Target, the LigA subunit domain of a LigAB extradiol ring-cleavage dioxygenase from Alphaproteobacteria: MTQIATERALWDVTSGPDKIQQYMADPDAFLAPYGMSDEEKALMKEKNVKALADQGHSHMLLMLFFVAVSGGFSALPEYLGALNGPAQ

Starting binder, a nanobody (VHH) of 121 residues: QVQLQESGGGLVQAGGSLRLSCAASGRTSSIAITGWYRQAPGKERELVATIAINGLIEYADSVRGRFTIARDNAKNTVYLQMNSLNPEDTAVYYCNAWVYRNRDNPFREYWGQGTQVTVSS

A model of the two together, with the target as the first chain:
Amino acid sequence: MTQIATERALWDVTSGPDKIQQYMADPDAFLAPYGMSDEEKALMKEKNVKALADQGHSHMLLMLFFVAVSGGFSALPEYLGALNGPAQ
Amino acid sequence: QVQLQESGGGLVQAGGSLRLSCAASGRTSSIAITGWYRQAPGKERELVATIAINGLIEYADSVRGRFTIARDNAKNTVYLQMNSLNPEDTAVYYCNAWVYRNRDNPFREYWGQGTQVTVSS
Repeated sequence: MTQIATERALWDVTSGPDKIQQYMADPDAFLAPYGMSDEEKALMKEKNVKALADQGHSHMLLMLFFVAVSGGFSALPEYLGALNGPAQ
Repeated sequence: QVQLQESGGGLVQAGGSLRLSCAASGRTSSIAITGWYRQAPGKERELVATIAINGLIEYADSVRGRFTIARDNAKNTVYLQMNSLNPEDTAVYYCNAWVYRNRDNPFREYWGQGTQVTVSS
């Protein structure tokens, strides 16, 4: 149920520089109109892409989200490290 | 499953322009990010520009305002327009792509063979 809402939020955050800025400035306000659980909101704010992936969220969306909110594509190696941890 | 072929490199005078092309073939619908990196002799490979499937673009500070990345989805080709070139831009330029695979091994990185860009003073 909330998986679609979370993936829409992940996509929308990355849809342009203005959306990234809005999210970074006030993630709670950005996420409020989505039907997300409190757990999923917290995981996004913590950038816990491994936990989100374990919940079945799209790896492509999670990667795009992570690099967008982590200072750009130079964060790709950090994303791979976070994703390839032991929770699998 | 994805092959990347660069073209458009060569010798150019300082102040000149070149356009690099990166043609992708294979399972191109799973490409999440395509980008250009460069490596000068004795230096580490560095990011130049990237374009993601969602349209997000990033440039290295050293090329911002001079280089433009663009994607033609119909041709599965990403371009790097390089203007106002200077000798410090001399490097091998590599096309790079991150491709989604599956849930267990979700991303694989692919590289082209590289194309030499030489900017003479």

The site was a largely helical, hydrophobic surface of the target, built around Met60, Met63, Leu64, Phe73, Leu76, Tyr79 and Leu80, with His59 and Thr14 offering polar groups. The binder's CDR1 rested on Met60, Met63 and Phe73. Its CDR2 ran from Trp11 and Thr14 across to Phe73, and its CDR3 covered the region around His59 and the helix bearing Leu76 to Leu80. Residues are numbered sequentially along each chain, not by an antibody scheme.

All structures and effects on binding reported here came from computation, and none was measured. Each variant was built on, and compared with, the best design up to that point, called the template.

The first variant carried arginine in place of Glu58 in CDR2 and serine in place of Arg103 in CDR3, and it gave a large predicted loss. In the template, Glu58 lay against target Gly72 and Phe73 and hydrogen-bonded to the Phe73 backbone. Arg103 bonded to the backbone of target Ala53 and Gly56, and through its own backbone to His59. The variant could not be placed reliably, so its contacts were unknown. Reversing one charge and shortening the other side chain may have disturbed both polar anchors, but the effects could not be separated.

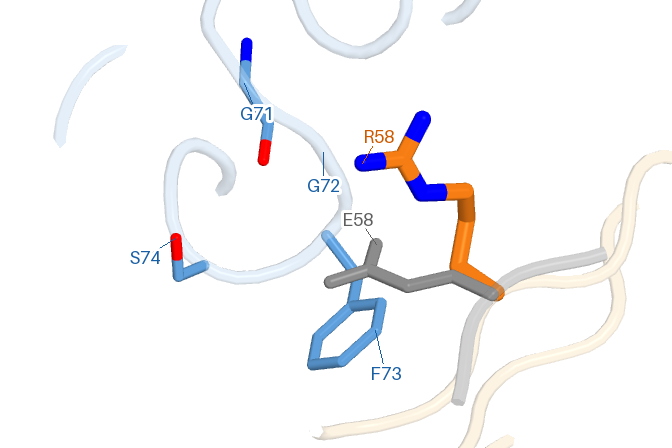
Arginine in place of binder Glu58 near target Gly72 and Phe73, with the old side chain gray, the new one orange and the target's residues blue. Each close-up shows one of several predicted models, with close polar atoms joined by dashes; the discussion ignores those that don't recur across predictions.

Aspartate in place of Glu58, together with tyrosine in place of Phe107 in CDR3, led to a predicted loss. Phe107 had sat among target His59, Met60, Met63, Tyr79 and Leu80. Tyrosine would bring a hydroxyl into that mostly nonpolar pocket, while aspartate would keep the charge at position 58 with less reach toward the Phe73 backbone. Either could have been responsible, and the model again offered no dependable pose.

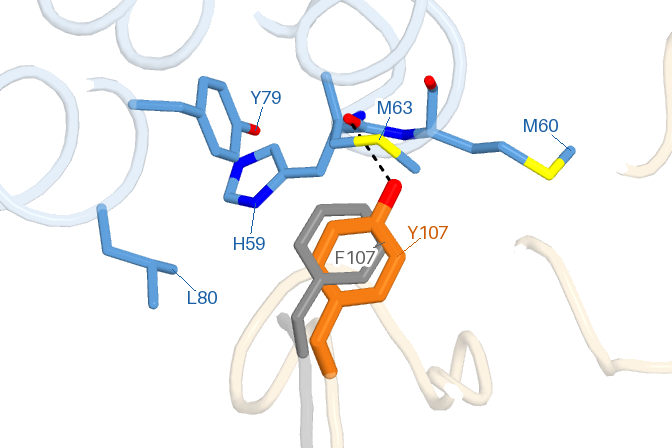
Tyrosine in place of binder Phe107, shown with target His59, Met60, Met63, Tyr79 and Leu80.

With serine in place of Asn102 in CDR3, predicted binding was essentially unchanged. Neither residue made a lasting contact with the target. The neighboring Arg103 lost its hydrogen bond to the target's Gly56 backbone, apparently at little cost. The swap was not kept.

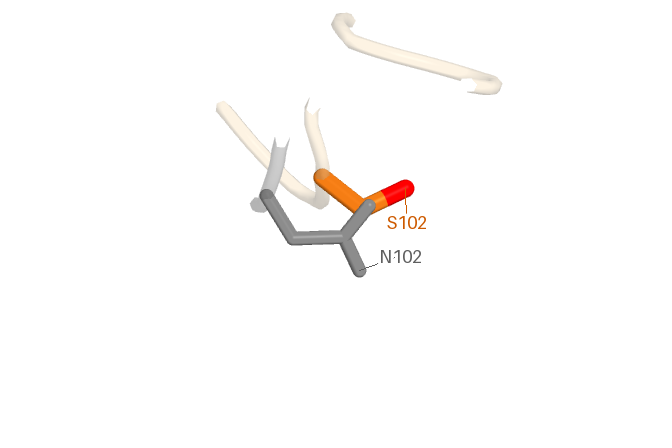
Serine in place of binder Asn102, with no target residue near enough to be drawn.

A predicted loss followed from leucine in place of Arg103. Arginine is long and ends in a group that donates hydrogen bonds, which suits exposed backbone carbonyls such as those around target Ala53 and Gly56. Leucine has no such group. Removal of that anchor was the likely cause, although the variant's position on the target was too uncertain to confirm it.

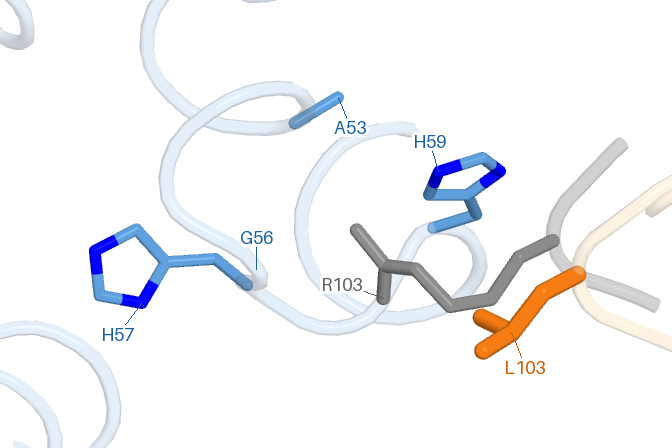
Leucine in place of binder Arg103, shown with target Ala53, Gly56, His57 and His59.

Phenylalanine in place of Trp98 in CDR3 produced a predicted gain. Tryptophan had packed against target Leu76 and Leu80, and phenylalanine kept both while also touching Met63. The smaller, wholly nonpolar ring probably settled more easily among these side chains. The gain came even though binder Asn54 and Arg103 lost hydrogen bonds to the backbone of target Thr14 and Gly56, respectively. This variant became the template.

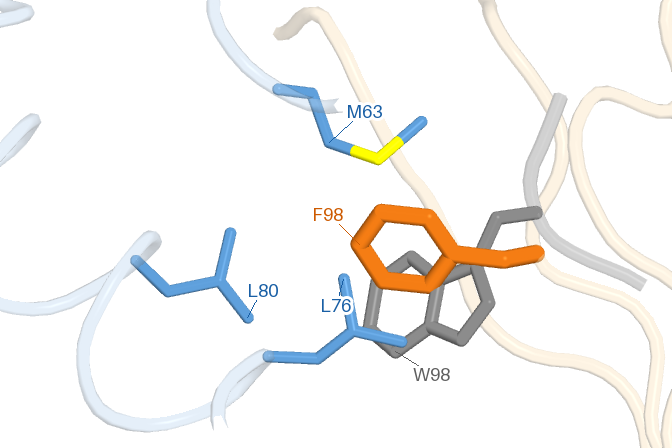
Phenylalanine in place of binder Trp98, shown with target Met63, Leu76 and Leu80.

Tryptophan in place of Phe107 brought a predicted gain as well. In the template, Phe107 contacted target His59, Met60, Met63 and Tyr79. Tryptophan retained these, extended to Leu80 and formed a hydrogen bond with Tyr79. The indole seemed well matched to this pocket, with a broad face for the methionines and an NH for the tyrosine hydroxyl. Binder Tyr100 and Pro106 lost touch with target Met60 and Leu83, respectively. Trp107 was carried forward alongside Phe98.

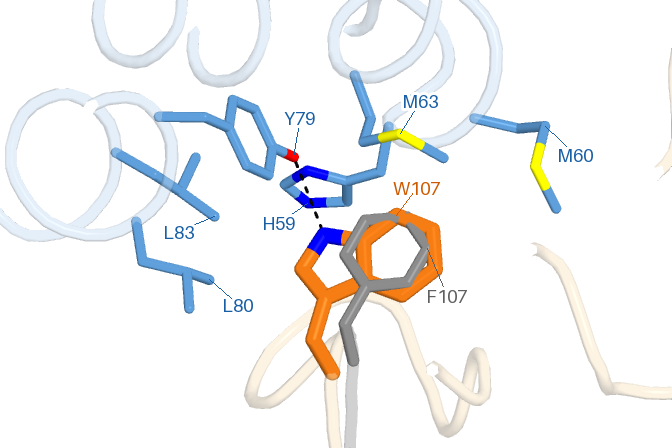
Tryptophan in place of binder Phe107, shown with target His59, Met60, Met63, Tyr79, Leu80 and Leu83.

The variant with asparagine in place of Ala52 in CDR2 showed a large predicted loss. Both residues lay against target Phe73, and the only other change was that binder Asn54 no longer touched target Leu64. The contacts alone did not account for so large an effect. One possibility was that the polar amide had been buried in hydrophobic surroundings without a hydrogen-bond partner.

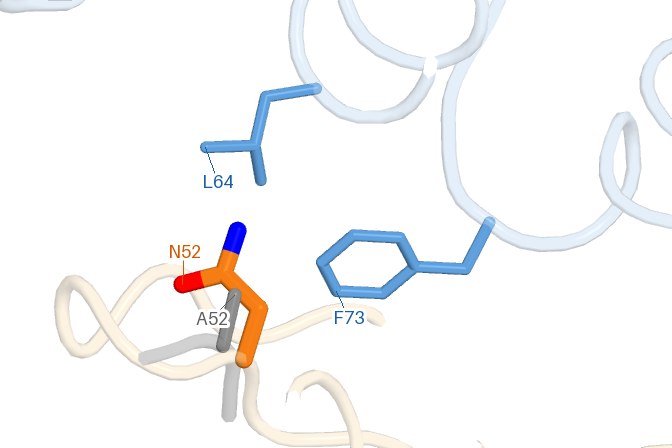
Asparagine in place of binder Ala52, shown with target Leu64 and Phe73.

Alanine in place of Asp104 in CDR3 made no appreciable difference to predicted binding. Neither side chain engaged the target consistently, so the negative charge there appeared dispensable. The template stayed as it was.

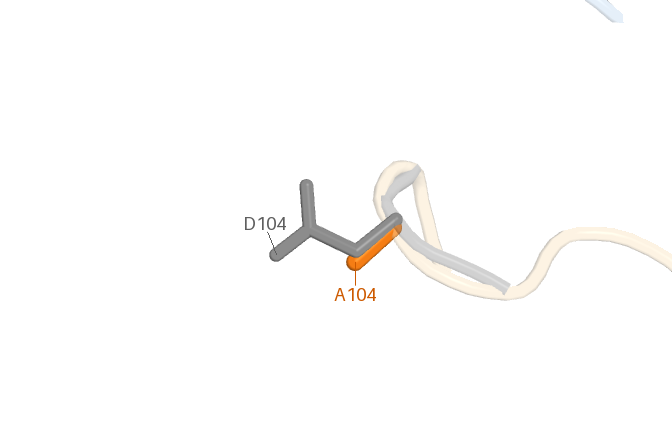
Alanine in place of binder Asp104, with no target residue within drawing range.

Combining tryptophan in place of Glu58 with isoleucine in place of Trp107 caused a large predicted loss. No trustworthy pose emerged. The first swap removed the carboxylate from beside the target's Phe73 backbone and added considerable bulk. The second left a smaller, branched side chain that could not hydrogen-bond to target Tyr79 and would probably underfill the pocket. The share of each in the loss was unknown.

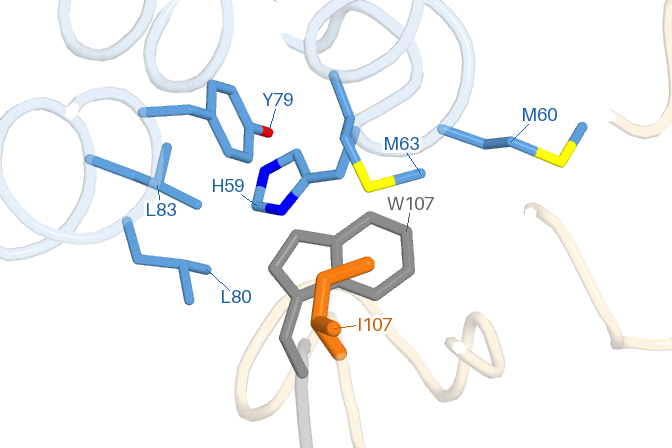
Isoleucine in place of binder Trp107, shown with target His59, Met60, Met63, Tyr79 and Leu80.

Predicted binding held level with glycine in place of Ala32 in CDR1. The alanine methyl had rested on target Met60, whereas glycine only grazed Met60 and Met63. Binder Ile53 picked up a contact with Met60, perhaps compensating, and binder Leu56 lost one with target Phe73. The methyl seemed to contribute little, and the swap was not adopted.

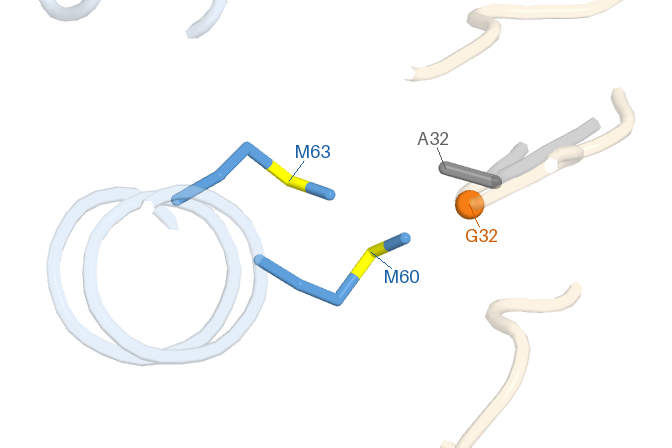
Glycine in place of binder Ala32, shown with target Met60 and Met63.

Valine in place of Phe98 resulted in a predicted loss. Phenylalanine had spanned target Met63, Leu76 and Leu80, but valine reached only Leu76. Hydrophobic character alone was apparently not enough, and the position seemed to need the reach of a ring.

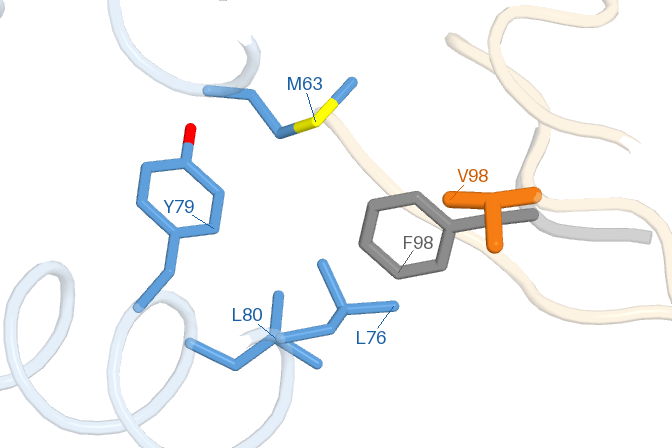
Valine in place of binder Phe98, shown with target Met63, Leu76, Tyr79 and Leu80.

Two swaps in CDR2, tyrosine in place of Ala52 and methionine in place of Leu56, together yielded a predicted gain. Alanine had touched only target Phe73. Tyrosine packed against Leu64 and Val67 and hydrogen-bonded to the Phe73 backbone, while position 56 moved from Phe73 to target Ala68. In addition, framework Tyr37 met target Phe73, and binder Ile53 gained contacts with Met60 and Leu64.

There was evidently room at position 52 in the model. Unlike asparagine, tyrosine could cover nonpolar surface and also deliver its polar group to a partner, which may explain the contrast. Neither swap was tested alone, so the gain belonged to the pair, and both entered the template.

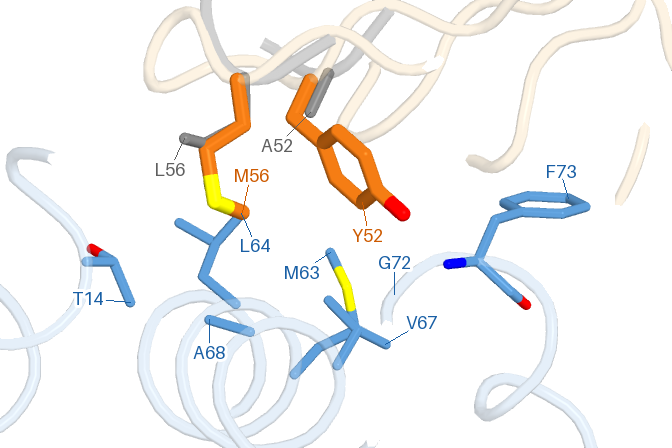
Tyrosine in place of binder Ala52 and methionine in place of binder Leu56, shown with target Leu64, Val67, Ala68 and Phe73.

Serine in place of Asn102, tried again on this template, was neutral for predicted binding. As before, neither residue had a stable contact with the target, and asparagine was retained.

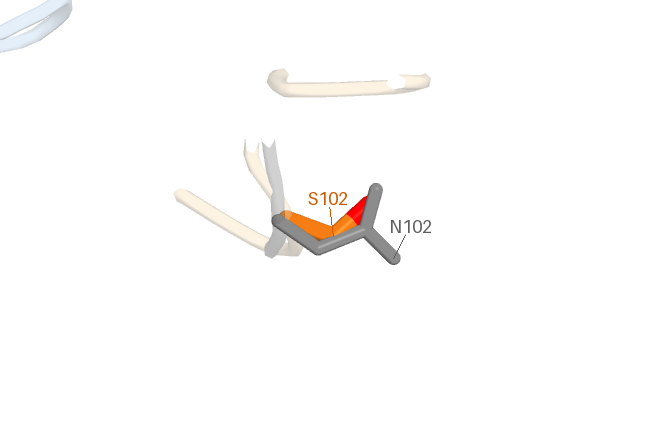
Serine in place of binder Asn102, with no target residue close enough to appear.

Tryptophan in place of Phe98 and phenylalanine in place of Trp107 restored the starting CDR3 and incurred a large predicted loss. Trp98 kept the contacts with target Leu76 and Leu80 and added Phe73. Phe107 touched the same residues as Trp107 but could not hydrogen-bond to Tyr79. Binder Tyr37 left target Phe73 and Arg103 lost its backbone bond to His59, while binder Tyr100 gained target Met60. The result agreed with the earlier single swaps and suggested that it mattered which position held the larger ring, even with the overall composition unchanged.

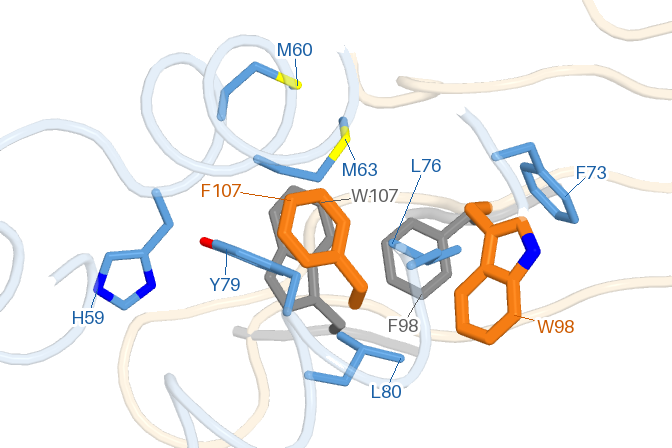
Tryptophan in place of binder Phe98 and phenylalanine in place of binder Trp107, shown with target His59, Met60, Met63, Phe73, Leu76, Tyr79 and Leu80.

Neither a predicted gain nor a loss was evident with tyrosine in place of Phe98. The ring stayed on target Leu76 and exchanged Leu80 for Phe73, and binder Met56 picked up target Leu64. The hydroxyl appeared to be tolerated but formed no hydrogen bond with the target. Phe98 remained in the template.

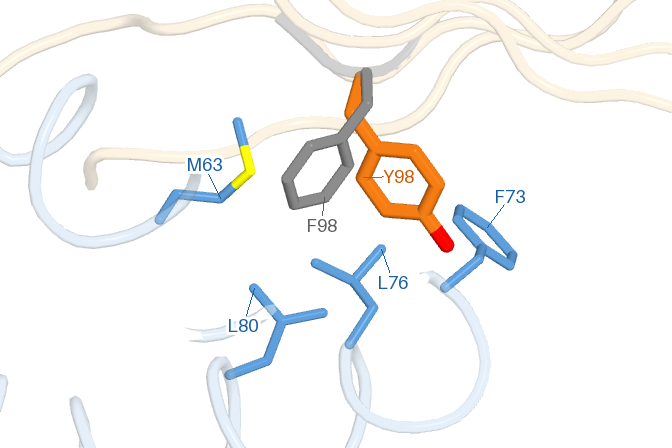
Tyrosine in place of binder Phe98, shown with target Met63, Phe73, Leu76 and Leu80.

A large predicted loss came with alanine in place of Tyr52 and serine in place of Pro106 in CDR3. Alanine fell back to touching target Phe73, giving up Leu64, Val67 and the backbone hydrogen bond. Serine did not maintain the proline's contact with target His59 and may have loosened the loop. Framework Tyr37 and Leu47 both lost target Phe73, and binder Ile53 lost Leu64. This was consistent with an important role for Tyr52, though the proline swap could also have contributed.

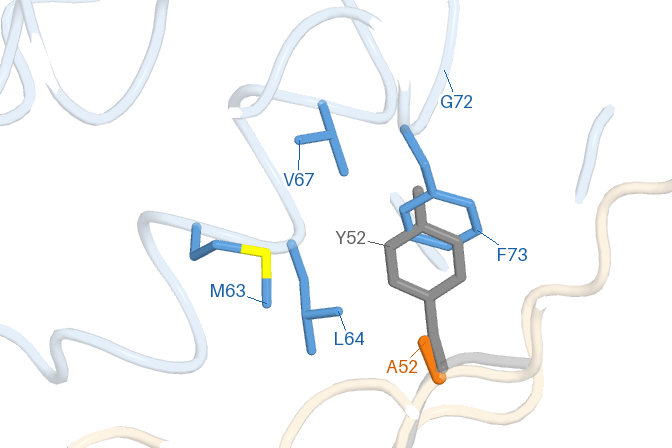
Alanine in place of binder Tyr52, shown with target Met63, Leu64, Val67, Gly72 and Phe73.

Leucine in place of Ile53 in CDR2 registered a predicted loss. Isoleucine had bridged target Met60 and Leu64, whereas leucine held only Met60, and a new contact between binder Tyr100 and Met60 did not make up the difference. Since the two side chains are isomers, shape was the likely cause, with the branch nearer the backbone fitting better.

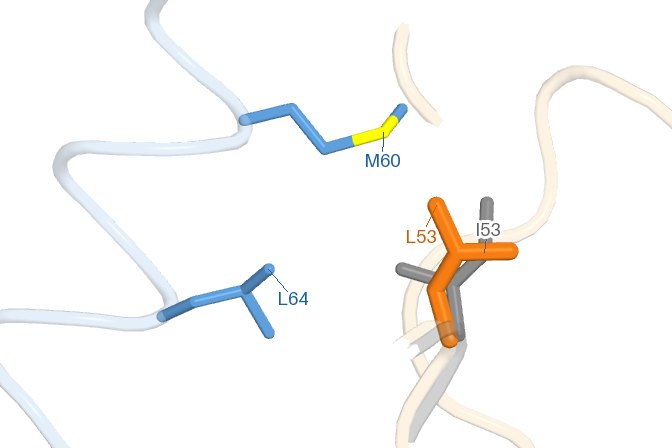
Leucine in place of binder Ile53, shown with target Met60 and Leu64.

The best design overall carried Tyr52, Met56, Phe98 and Trp107. It showed a large predicted gain over the starting nanobody, and its interface was modelled with confidence.

Final binder: QVQLQESGGGLVQAGGSLRLSCAASGRTSSIAITGWYRQAPGKERELVATIYINGMIEYADSVRGRFTIARDNAKNTVYLQMNSLNPEDTAVYYCNAFVYRNRDNPWREYWGQGTQVTVSS

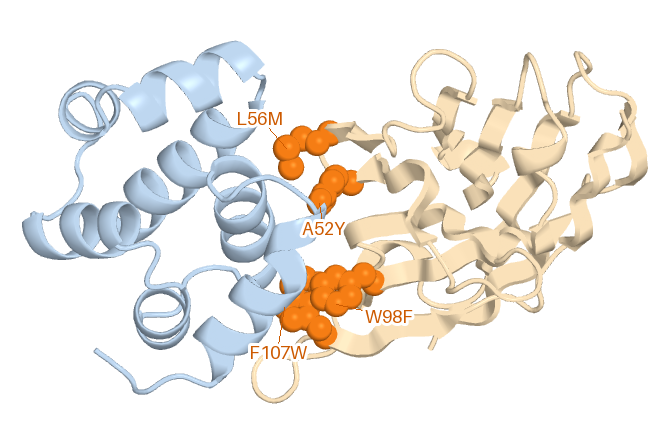
The whole final complex, with the target pale blue, the binder pale orange and the side chains that differ from the start as orange spheres.

For this target, the predictions favored well-fitted aromatic and aliphatic side chains across the hydrophobic helices, supported by a few hydrogen bonds. In CDR3, they favored tryptophan at binder position 107, filling the pocket by target Met60, Met63 and Leu80 and bonding to Tyr79. Position 98 did best with a single ring, phenylalanine or tyrosine, against target Leu76. In CDR2, they favored tyrosine at 52, obtained together with methionine at 56, to cover target Leu64, Val67 and Ala68, and isoleucine at 53 to bridge Met60 and Leu64. Binder Ile33, Tyr37, Leu47 and Thr50 surrounded target Phe73, and binder Asn54 bonded to target Thr14, but these positions were not varied.

The predictions also favored keeping Arg103 for the target backbone at Ala53. Glu58 and Pro106 appeared worth keeping too, although they were only changed alongside other swaps. Binder positions 32, 102 and 104 tolerated the small residues tried. The choices to avoid, by the same predictions, were asparagine at 52, leucine at 53 or 103, valine or tryptophan at 98, and a return to phenylalanine at 107.